# Substitutions in a minibinder against a Cytophagales methyltransferase

The target is methylated-DNA--protein-cysteine methyltransferase from Cytophagales.

Target sequence: MYELLYNSPIGLLLVKGSQAGIRSVQFQTDHSYHLAQDQQLPDCMLEAVEQLTDYFCHQRNSFDLPLDLSGTPFQQTVWKALLNIPPGQTLSYGQLAERIGAPGSARAVGMANAQNPCLILLPCHRVIGSNGVLTGYAGGLLRKQWLLQHEQQVLQLCLF

Starting binder, 63 residues: QPVIVTLFKDKNGKYPSYYLFSIGEEPDRKELEKAARRAGISLEEAEKQVEEAMEKVRKFLEQ

Predicted structure:
């Protein structure tokens, strides 16, 4: 397991991965025993650095990275469905439940969304309440708002 | 020693490049100069931004 700290405009991100892919991207974590790595990082982690940098620099609005996700089949279904929400667009929890063939499962979708292991790469911040209210984000609502606004700025730049 | 990525901020508030380093290691001056050049900032400004990132990480590690 490899780790790096990414000093993003909205806080330190702890990125974890292996040769198989990215396993997690999280704000605020218990800093612990496995951050000291003398070995060369896997190529997927270096590519994640490149793509995250392009994202924060308004040069990229989606990610093409191998992900090595652990979760229940329902969680993985929800997380993979997030990738189909374009930047600058949002879905409600109910709408996402419908997209995955589980109408009426908005609460369960919200729980799976809250357990997203790869913030930003799996765009759980694009799922909001049916009234348009931001109702939860593992990185905090200020970061959720920032990410949504950031992606709107990218769309504005692309229209010009 | 954690591997750290920091974005270099230019005068316009954009982040045109990044720099990858480890706490406790001397910066690779050639790589730092390349990243500073990509960002359109001086080497002195790039060194300042790296030091700021290191201090932020040190505070995080002390939690």
């Amino acid at each position: 397991m490899y780790e790096l700290l990414y000093n993003s405009p909205i806080g330190l991100l702890l990125v974890k991965g292996s040769q198989a892919g990215i396993r997690s991207v999280q704000f605020q974590t218990d800093h612990s025993y496995h951050l000291a790595q003398d070995q060369q990082l896997p190529d997927c982690m270096l590519e994640a650095v490149e793509q995250l940098t392009d994202y924060f620099c308004h040069q990229r609005n989606s990610f093409d990275l191998p992900l090595d996700l652990s979760g229940t089949p329902f969680q993985q279904t929800v997380w993979k469905a997030l990738l189909n929400i374009p930047p600058g667009q949002t879905l409600s929890y109910g709408q996402l439940a419908e997209r995955i063939g589980a109408p009426g499962s908005a609460r369960a979708v919200g729980m799976a969304n809250a357990q997203n292991p790869c913030l930003i790469l799996l765009p759980c911040h694009r799922v909001i309440g049916s009234n348009g209210v931001l109702t939860g984000y593992a990185g905090g609502l200020l970061r959720k708002q920032w990410l949504l606004q950031h992606e709107q700025q990218v769309l504005q730049l692309c229209l010009f | 020693q954690p591997v750290i990525v920091t974005l270099f901020k230019d005068k316009n508030g954009k982040y045109p490049s990044y720099y990858l380093f480890s706490i406790g290691e001397e910066p690779d001056r050639k790589e730092l100069e390349k990243a500073a050049r990509r960002a359109g900032i001086s080497l002195e400004e790039a060194e300042k931004q790296v030091e700021e990132a290191m201090e932020k990480v040190r505070k995080f590690l002390e939690q």

Every structure and outcome here is a model's prediction, and none has been checked by experiment.

## 1. Thr6His

If we make Thr6His in the binder's first strand, do we lose affinity? Yes, predicted affinity falls. The threonine hydrogen-bonds to target Asn7, whereas the mutant cannot be placed reliably on the target. A bulky ring may not fit where a small hydroxyl-bearing side chain does. We keep the starting design.

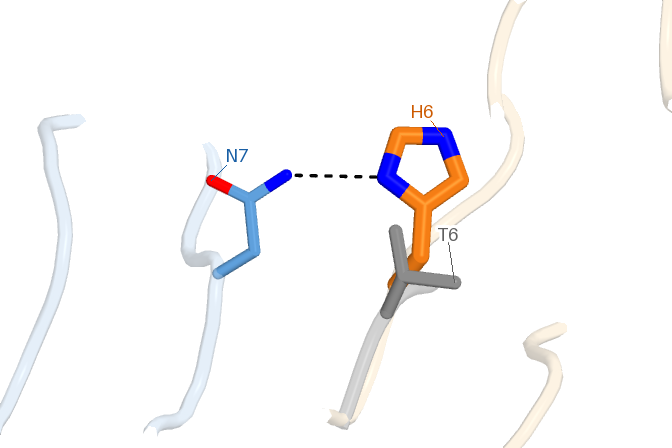
Thr6His beside target Asn7, with the old side chain gray, the new one orange and target residues blue. The close-ups each come from a single predicted structure, whose polar contacts are dashed; a bond that most other predictions lack is treated as absent in the text.

## 2. Ile4Phe and Leu61Asn

How is binding affected by Ile4Phe in the first strand and Leu61Asn in the second helix? It isn't, really, in the prediction. Ile4 only brushes target Leu5, while phenylalanine reaches Leu5, Leu35 and Gln37. Position 61 exchanges target His31 for Tyr33. Elsewhere, binder Val3 shifts partners and Val57 leaves target Leu12, so gains and losses may cancel. Neither substitution is kept.

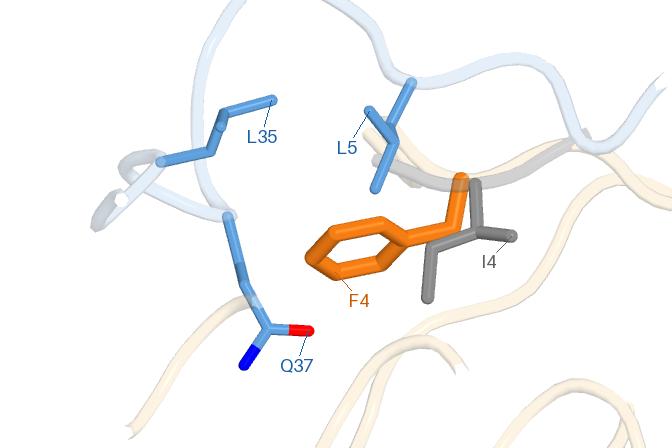
Ile4Phe with target Leu5, Leu35 and Gln37.

## 3. Val3Tyr

How does Val3Tyr, in the first strand, stack up against the running best? Far ahead on predicted binding. Valine lies against target Leu4 and pairs its backbone with Leu5. Tyrosine retains both, extends to target Gln39 and Leu41, and hydrogen-bonds to the Gln39 backbone. A long ring with a polar tip apparently suits this spot, covering leucines while reaching a loop. This becomes the running best.

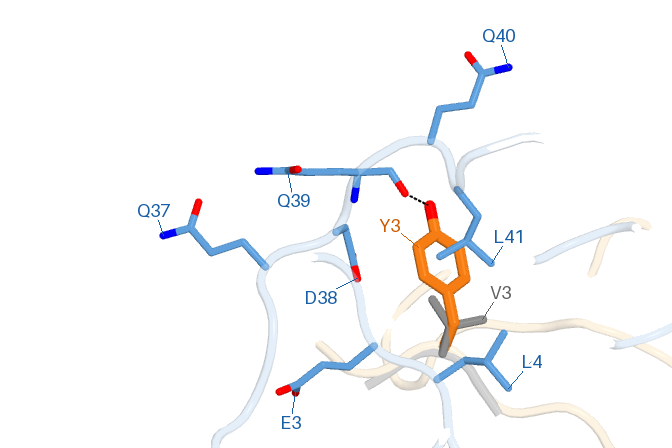
Val3Tyr with target Leu4, Gln39, Leu41 and their neighbors.

## 4. Glu25Asn

Would Glu25Asn, in a binder loop, compromise the hold on the target? Unlikely; the modelled hold stays about the same. Neither side chain makes lasting contact, which may be why removing the charge matters little. The hydrogen bond from binder Thr6 to target Asn7 also disappears, at no evident cost. We leave Glu25 in place.

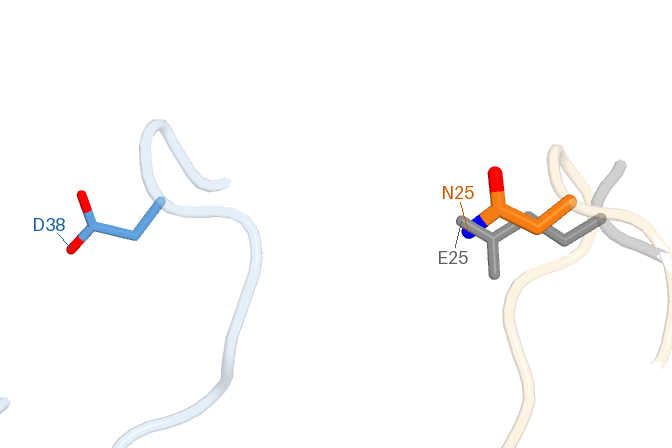
Glu25Asn with target Asp38.

## 5. Pro2Ile and Ile4Val

Do Pro2Ile and Ile4Val, both in the first strand, weaken or strengthen the grip? They are predicted to strengthen it. Proline rests on target Tyr33 and Leu35, while its replacement only grazes Leu5, as position 4 does before and after. The contacts don't explain the gain. Isoleucine may favor a regular strand more than proline does, but we cannot separate the substitutions. Both join the running best.

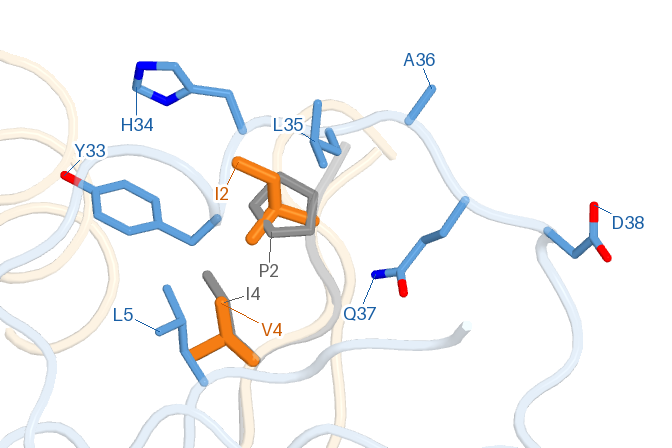
Pro2Ile and Ile4Val with target Leu5, Tyr33, Leu35 and nearby residues.

## 6. Tyr3His and Val5Leu

If we make Tyr3His and Val5Leu in the first strand, do we lose affinity? Yes, computed affinity falls sharply. Histidine still touches target Leu4 and Leu41, but bonds to the backbone of Asp38 instead of Gln39. Leucine preserves valine's packing on target Tyr6 and Val49 and its backbone bonds to Leu5 and Asn7. Binder Tyr18, meanwhile, loses target Glu50. Either substitution could be responsible, and both are dropped.

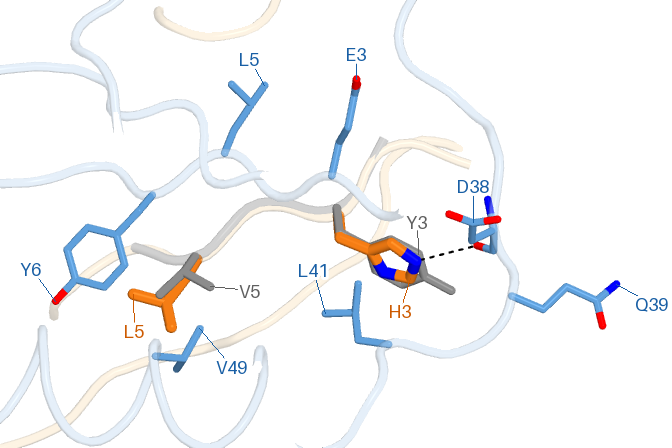
Tyr3His and Val5Leu with target residues including Tyr6, Asp38, Gln39, Leu41 and Val49.

## 7. Val5Ile

How is binding affected by Val5Ile alone, in the same strand? Very negatively, the model predicts. The partners are unchanged: backbone bonds to target Leu5 and Asn7, packing against Tyr6 and Val49. Contacts therefore offer no explanation. The space may be too snug for one extra carbon, which would also fit the preceding leucine mutant. Val5 stays.

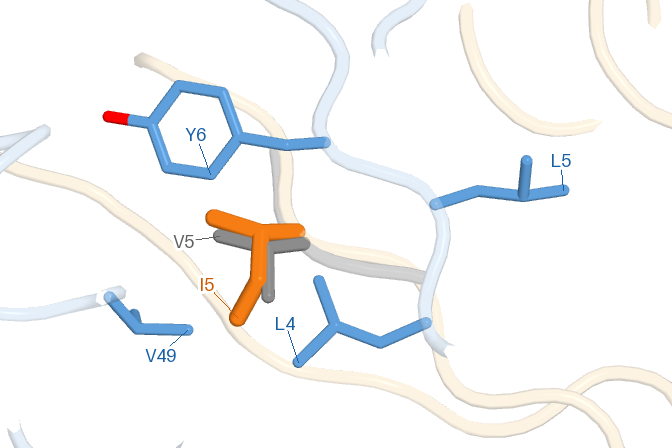
Val5Ile with target Leu4, Leu5, Tyr6 and Val49.

## 8. Gln1Tyr and Tyr18Asn

How does a mutant with Gln1Tyr at the N-terminus and Tyr18Asn in the second strand compare with the running best? It is predicted to fall behind. Position 1, previously scarcely engaged, gains a backbone bond to target Ala36 and contact with Asp38. Tyr18 covers target Val49, Glu50 and Thr53 and bonds to Glu50. Asparagine bonds to both Glu50 and Thr53 but packs only against Thr53. Extra hydrogen bonds may not repay the lost ring, though position 1 could also matter. We keep neither.

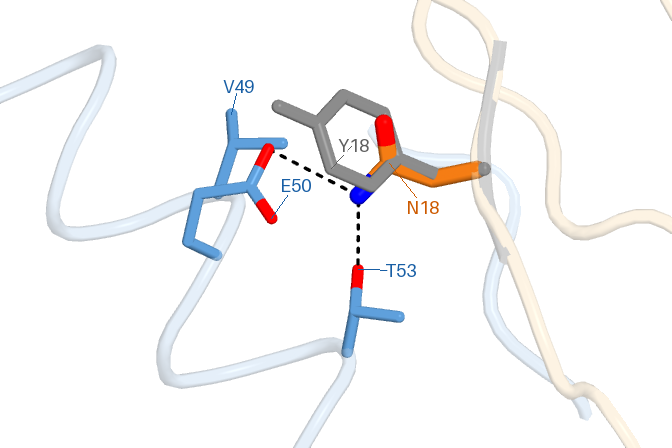
Tyr18Asn with target Val49, Glu50 and Thr53.

## 9. Val4Asn and Phe60Tyr

Would Val4Asn in the first strand and Phe60Tyr in the second helix compromise the hold? Yes, severely, by the prediction. Where valine hardly touched the target, asparagine bonds to Asn7, while binder Thr6 and Lys56 lose their bonds to that residue. Position 60 keeps target Leu12 and Gln28 but trades Tyr33 for Leu5. Rearranged bonding or an awkward new hydroxyl could each be costly. Both are discarded.

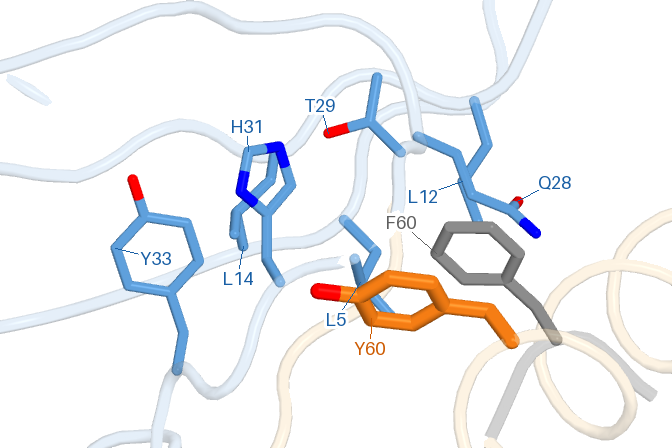
Phe60Tyr with target Leu5, Leu12, Gln28, Tyr33 and their neighbors.

## 10. Tyr3Met and Glu25Leu

Do Tyr3Met in the first strand and Glu25Leu in the loop weaken or strengthen the grip? They weaken the modelled grip. Methionine retains target Leu4 and the backbone pairing with Leu5, but gives up Leu41 and the bond to Gln39. Position 25 remains out of contact, so losing tyrosine's ring and hydroxyl is the likelier cause. The running best stands.

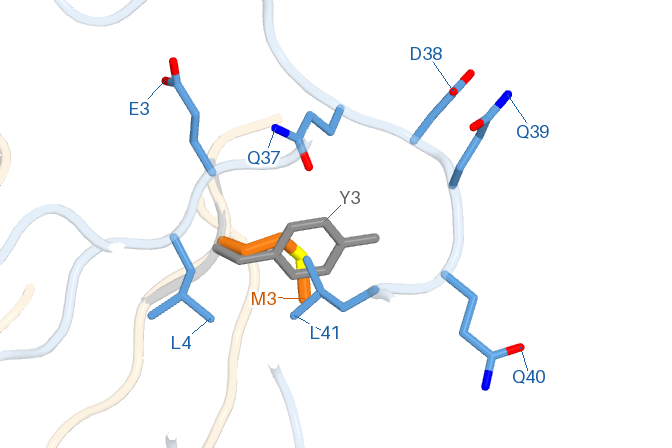
Tyr3Met with target Leu4, Gln39, Leu41 and surrounding residues.

## 11. Val57Ala

If we make Val57Ala in the second helix, do we lose affinity? Yes, expected affinity drops. Valine nestles against target Leu5 and Leu12, which alanine barely reaches, and binder Thr6 loses its bond to target Asn7. Removing two methyl groups probably leaves this hydrophobic patch underfilled. We retain Val57.

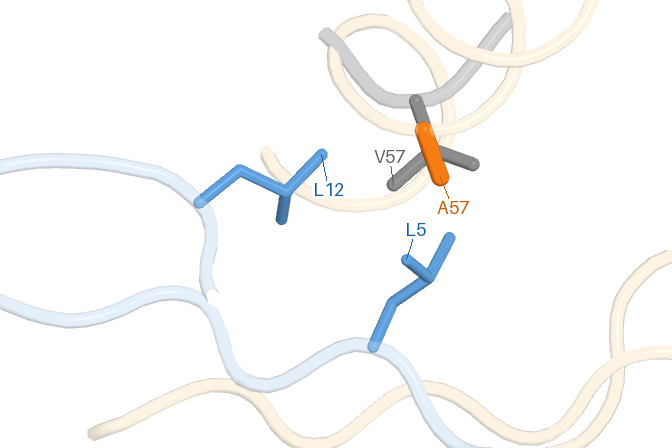
Val57Ala with target Leu5 and Leu12.

## 12. Val57Tyr and Gln63Arg

How is binding affected by Val57Tyr in that helix and Gln63Arg at the C-terminus? Predicted binding suffers badly, and no dependable bound arrangement emerges. Gln63 only skimmed target His31, whereas Val57 sat directly on Leu5 and Leu12. Crowding by tyrosine is plausible, although arginine cannot be excluded. Neither is carried forward.

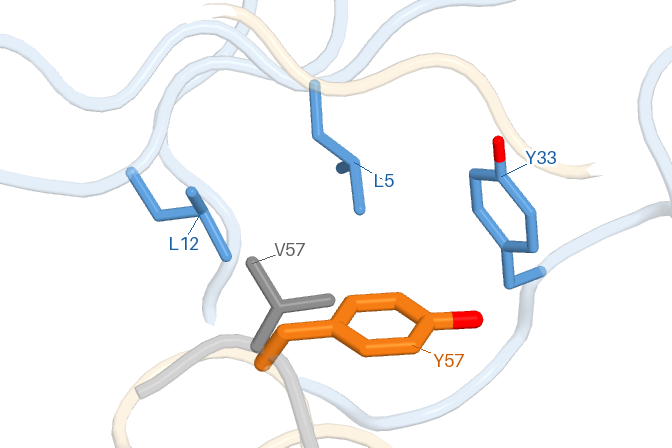
Val57Tyr with target Leu5, Leu12 and Tyr33.

## 13. Val5Leu and Leu20Tyr

How do Val5Leu in the first strand and Leu20Tyr in the second stack up against the running best? Far behind on computed binding. Val5 met target Tyr6 and Val49, and Leu20 met Leu41, but the model cannot settle this mutant on the target. Every enlargement tried at position 5 has accompanied a large loss, so we learn little about Leu20Tyr itself. Both are set aside.

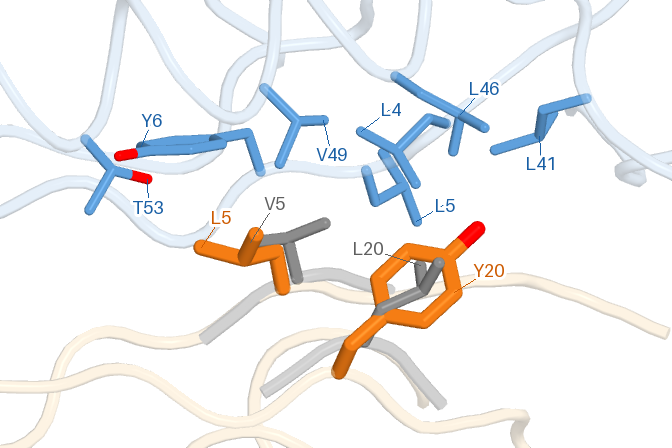
Val5Leu and Leu20Tyr with target residues including Tyr6, Leu41, Leu46 and Val49.

## 14. Tyr15Thr

Would Tyr15Thr, in a binder loop, compromise the hold? Yes, the predicted hold is much weaker. Tyrosine lies against target Pro9; threonine loses that contact and merely brushes Phe56 and Cys57. Aromatic rings pack well on proline, and threonine is probably too short to stand in. Tyr15 remains.

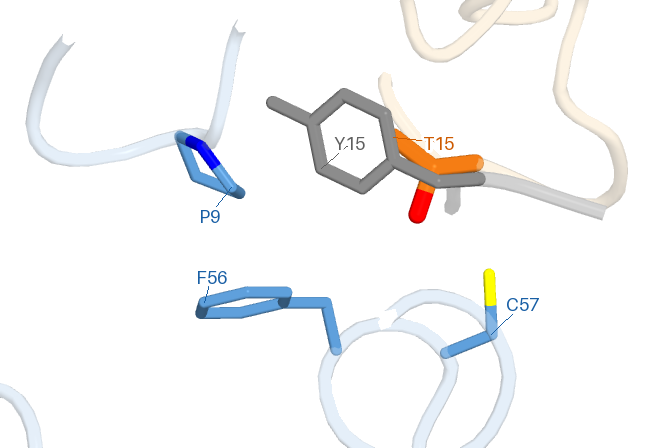
Tyr15Thr with target Pro9, Phe56 and Cys57.

## 15. Leu7Phe

Does Leu7Phe, in the first strand, weaken or strengthen the grip? It greatly weakens it in the model. Leucine sits among target Tyr6, Pro9, Thr53 and Phe56, while phenylalanine yields no trustworthy placement. Although both are hydrophobic, the larger, rigid ring may not fit this hollow. We keep leucine.

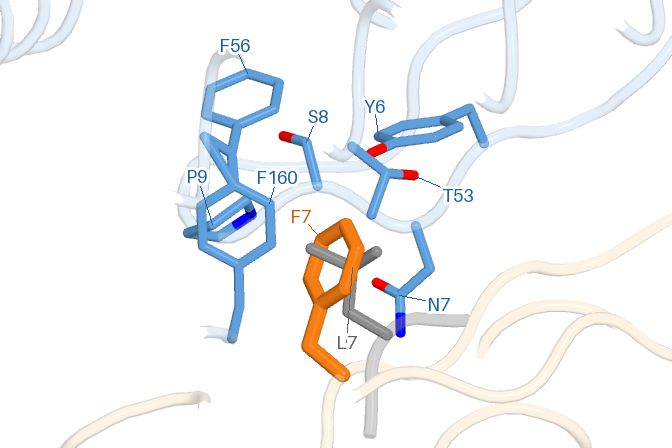
Leu7Phe with target residues including Tyr6, Pro9, Thr53 and Phe56.

## 16. Gln1Ser and Tyr18His

If we make Gln1Ser at the N-terminus and Tyr18His in the second strand, do we lose affinity? No, we gain predicted affinity. Serine, like glutamine, hardly touches the target. Histidine preserves the packing on target Val49, Glu50 and Thr53, and moves the hydrogen bond from Glu50 to Thr53. Unlike asparagine, it offers polarity while keeping a ring, which may suit this partly polar helix face. Credit cannot be divided, and both enter the running best.

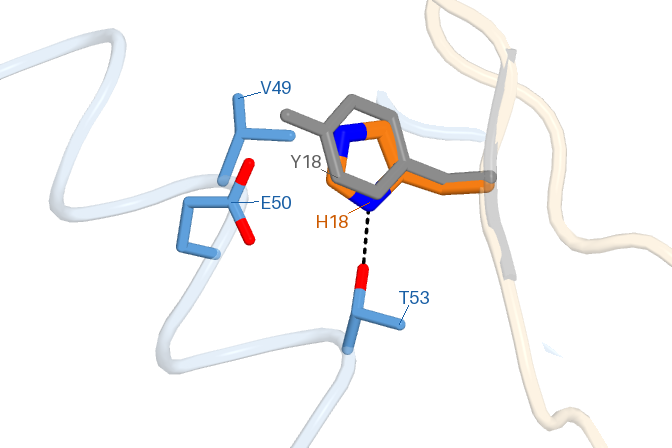
Tyr18His with target Val49, Glu50 and Thr53.

## 17. Leu7Pro

How is binding affected by Leu7Pro in the first strand? Negatively, according to the prediction. Proline touches target Tyr6 and Asn7 but abandons Pro9, Thr53 and Phe56, and binder His18 stops packing on Thr53. Proline probably underfills the hollow that phenylalanine seemed to crowd, and may distort the strand. Leu7 stays.

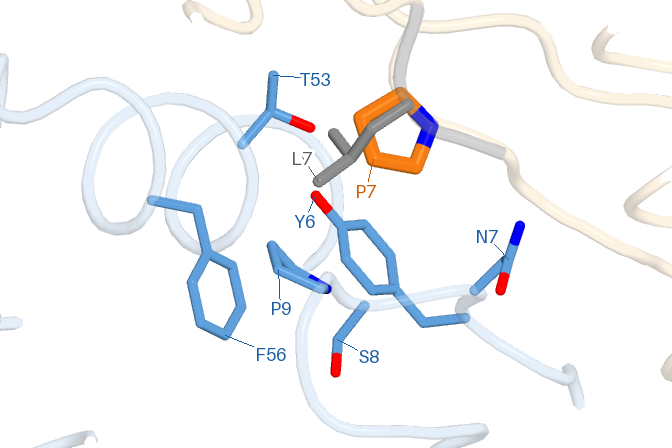
Leu7Pro with target Tyr6, Asn7, Ser8, Pro9, Thr53 and Phe56.

## The resulting design

The best design overall is mutant 16, carrying Gln1Ser, Pro2Ile, Val3Tyr, Ile4Val and Tyr18His. It is predicted to bind far better than the starting design, with a confidently modelled interface.

Final binder: SIYVVTLFKDKNGKYPSHYLFSIGEEPDRKELEKAARRAGISLEEAEKQVEEAMEKVRKFLEQ

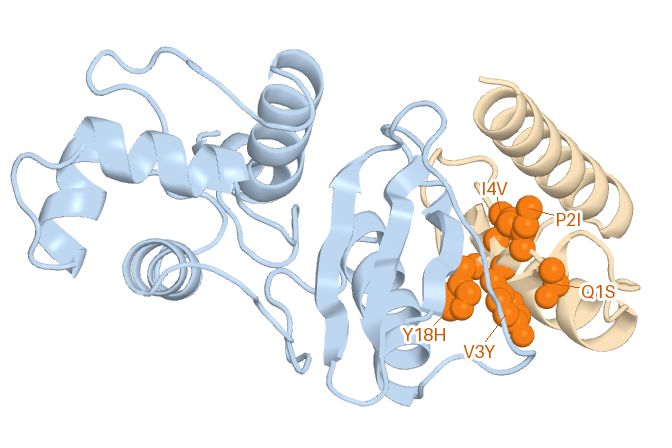
The final complex, with the target pale blue, the binder pale orange and side chains that differ from the start as orange spheres.

## What does this target want from a binder?

The predictions favor a strand whose backbone, at binder positions 3 and 5, pairs with target Leu5 and Asn7. Along it, they favor tyrosine at 3, reaching target Leu4, Leu41 and the Gln39 backbone; valine at 5, against Tyr6 and Val49; threonine at 6, beside Asn7; and leucine at 7, among Tyr6, Pro9, Thr53 and Phe56.

Around that strand, they favor an aromatic ring at binder position 15 on target Pro9, and a hydrogen-bonding ring at 18 against Val49, Glu50 and Thr53, though histidine's advantage appears only alongside Ser1. Binder Val57 and Phe60 cover target Leu5 and Leu12. Binder Ile2 and Val4 are favored as a pair, while position 25 seems to matter little.

The predictions discourage the larger side chains tried at binder positions 5, 6 and 7, and probably at 57. They also discourage proline at 7 and shrinking positions 15 or 57. Close fit appears to matter more than simply adding bulk or hydrogen bonds.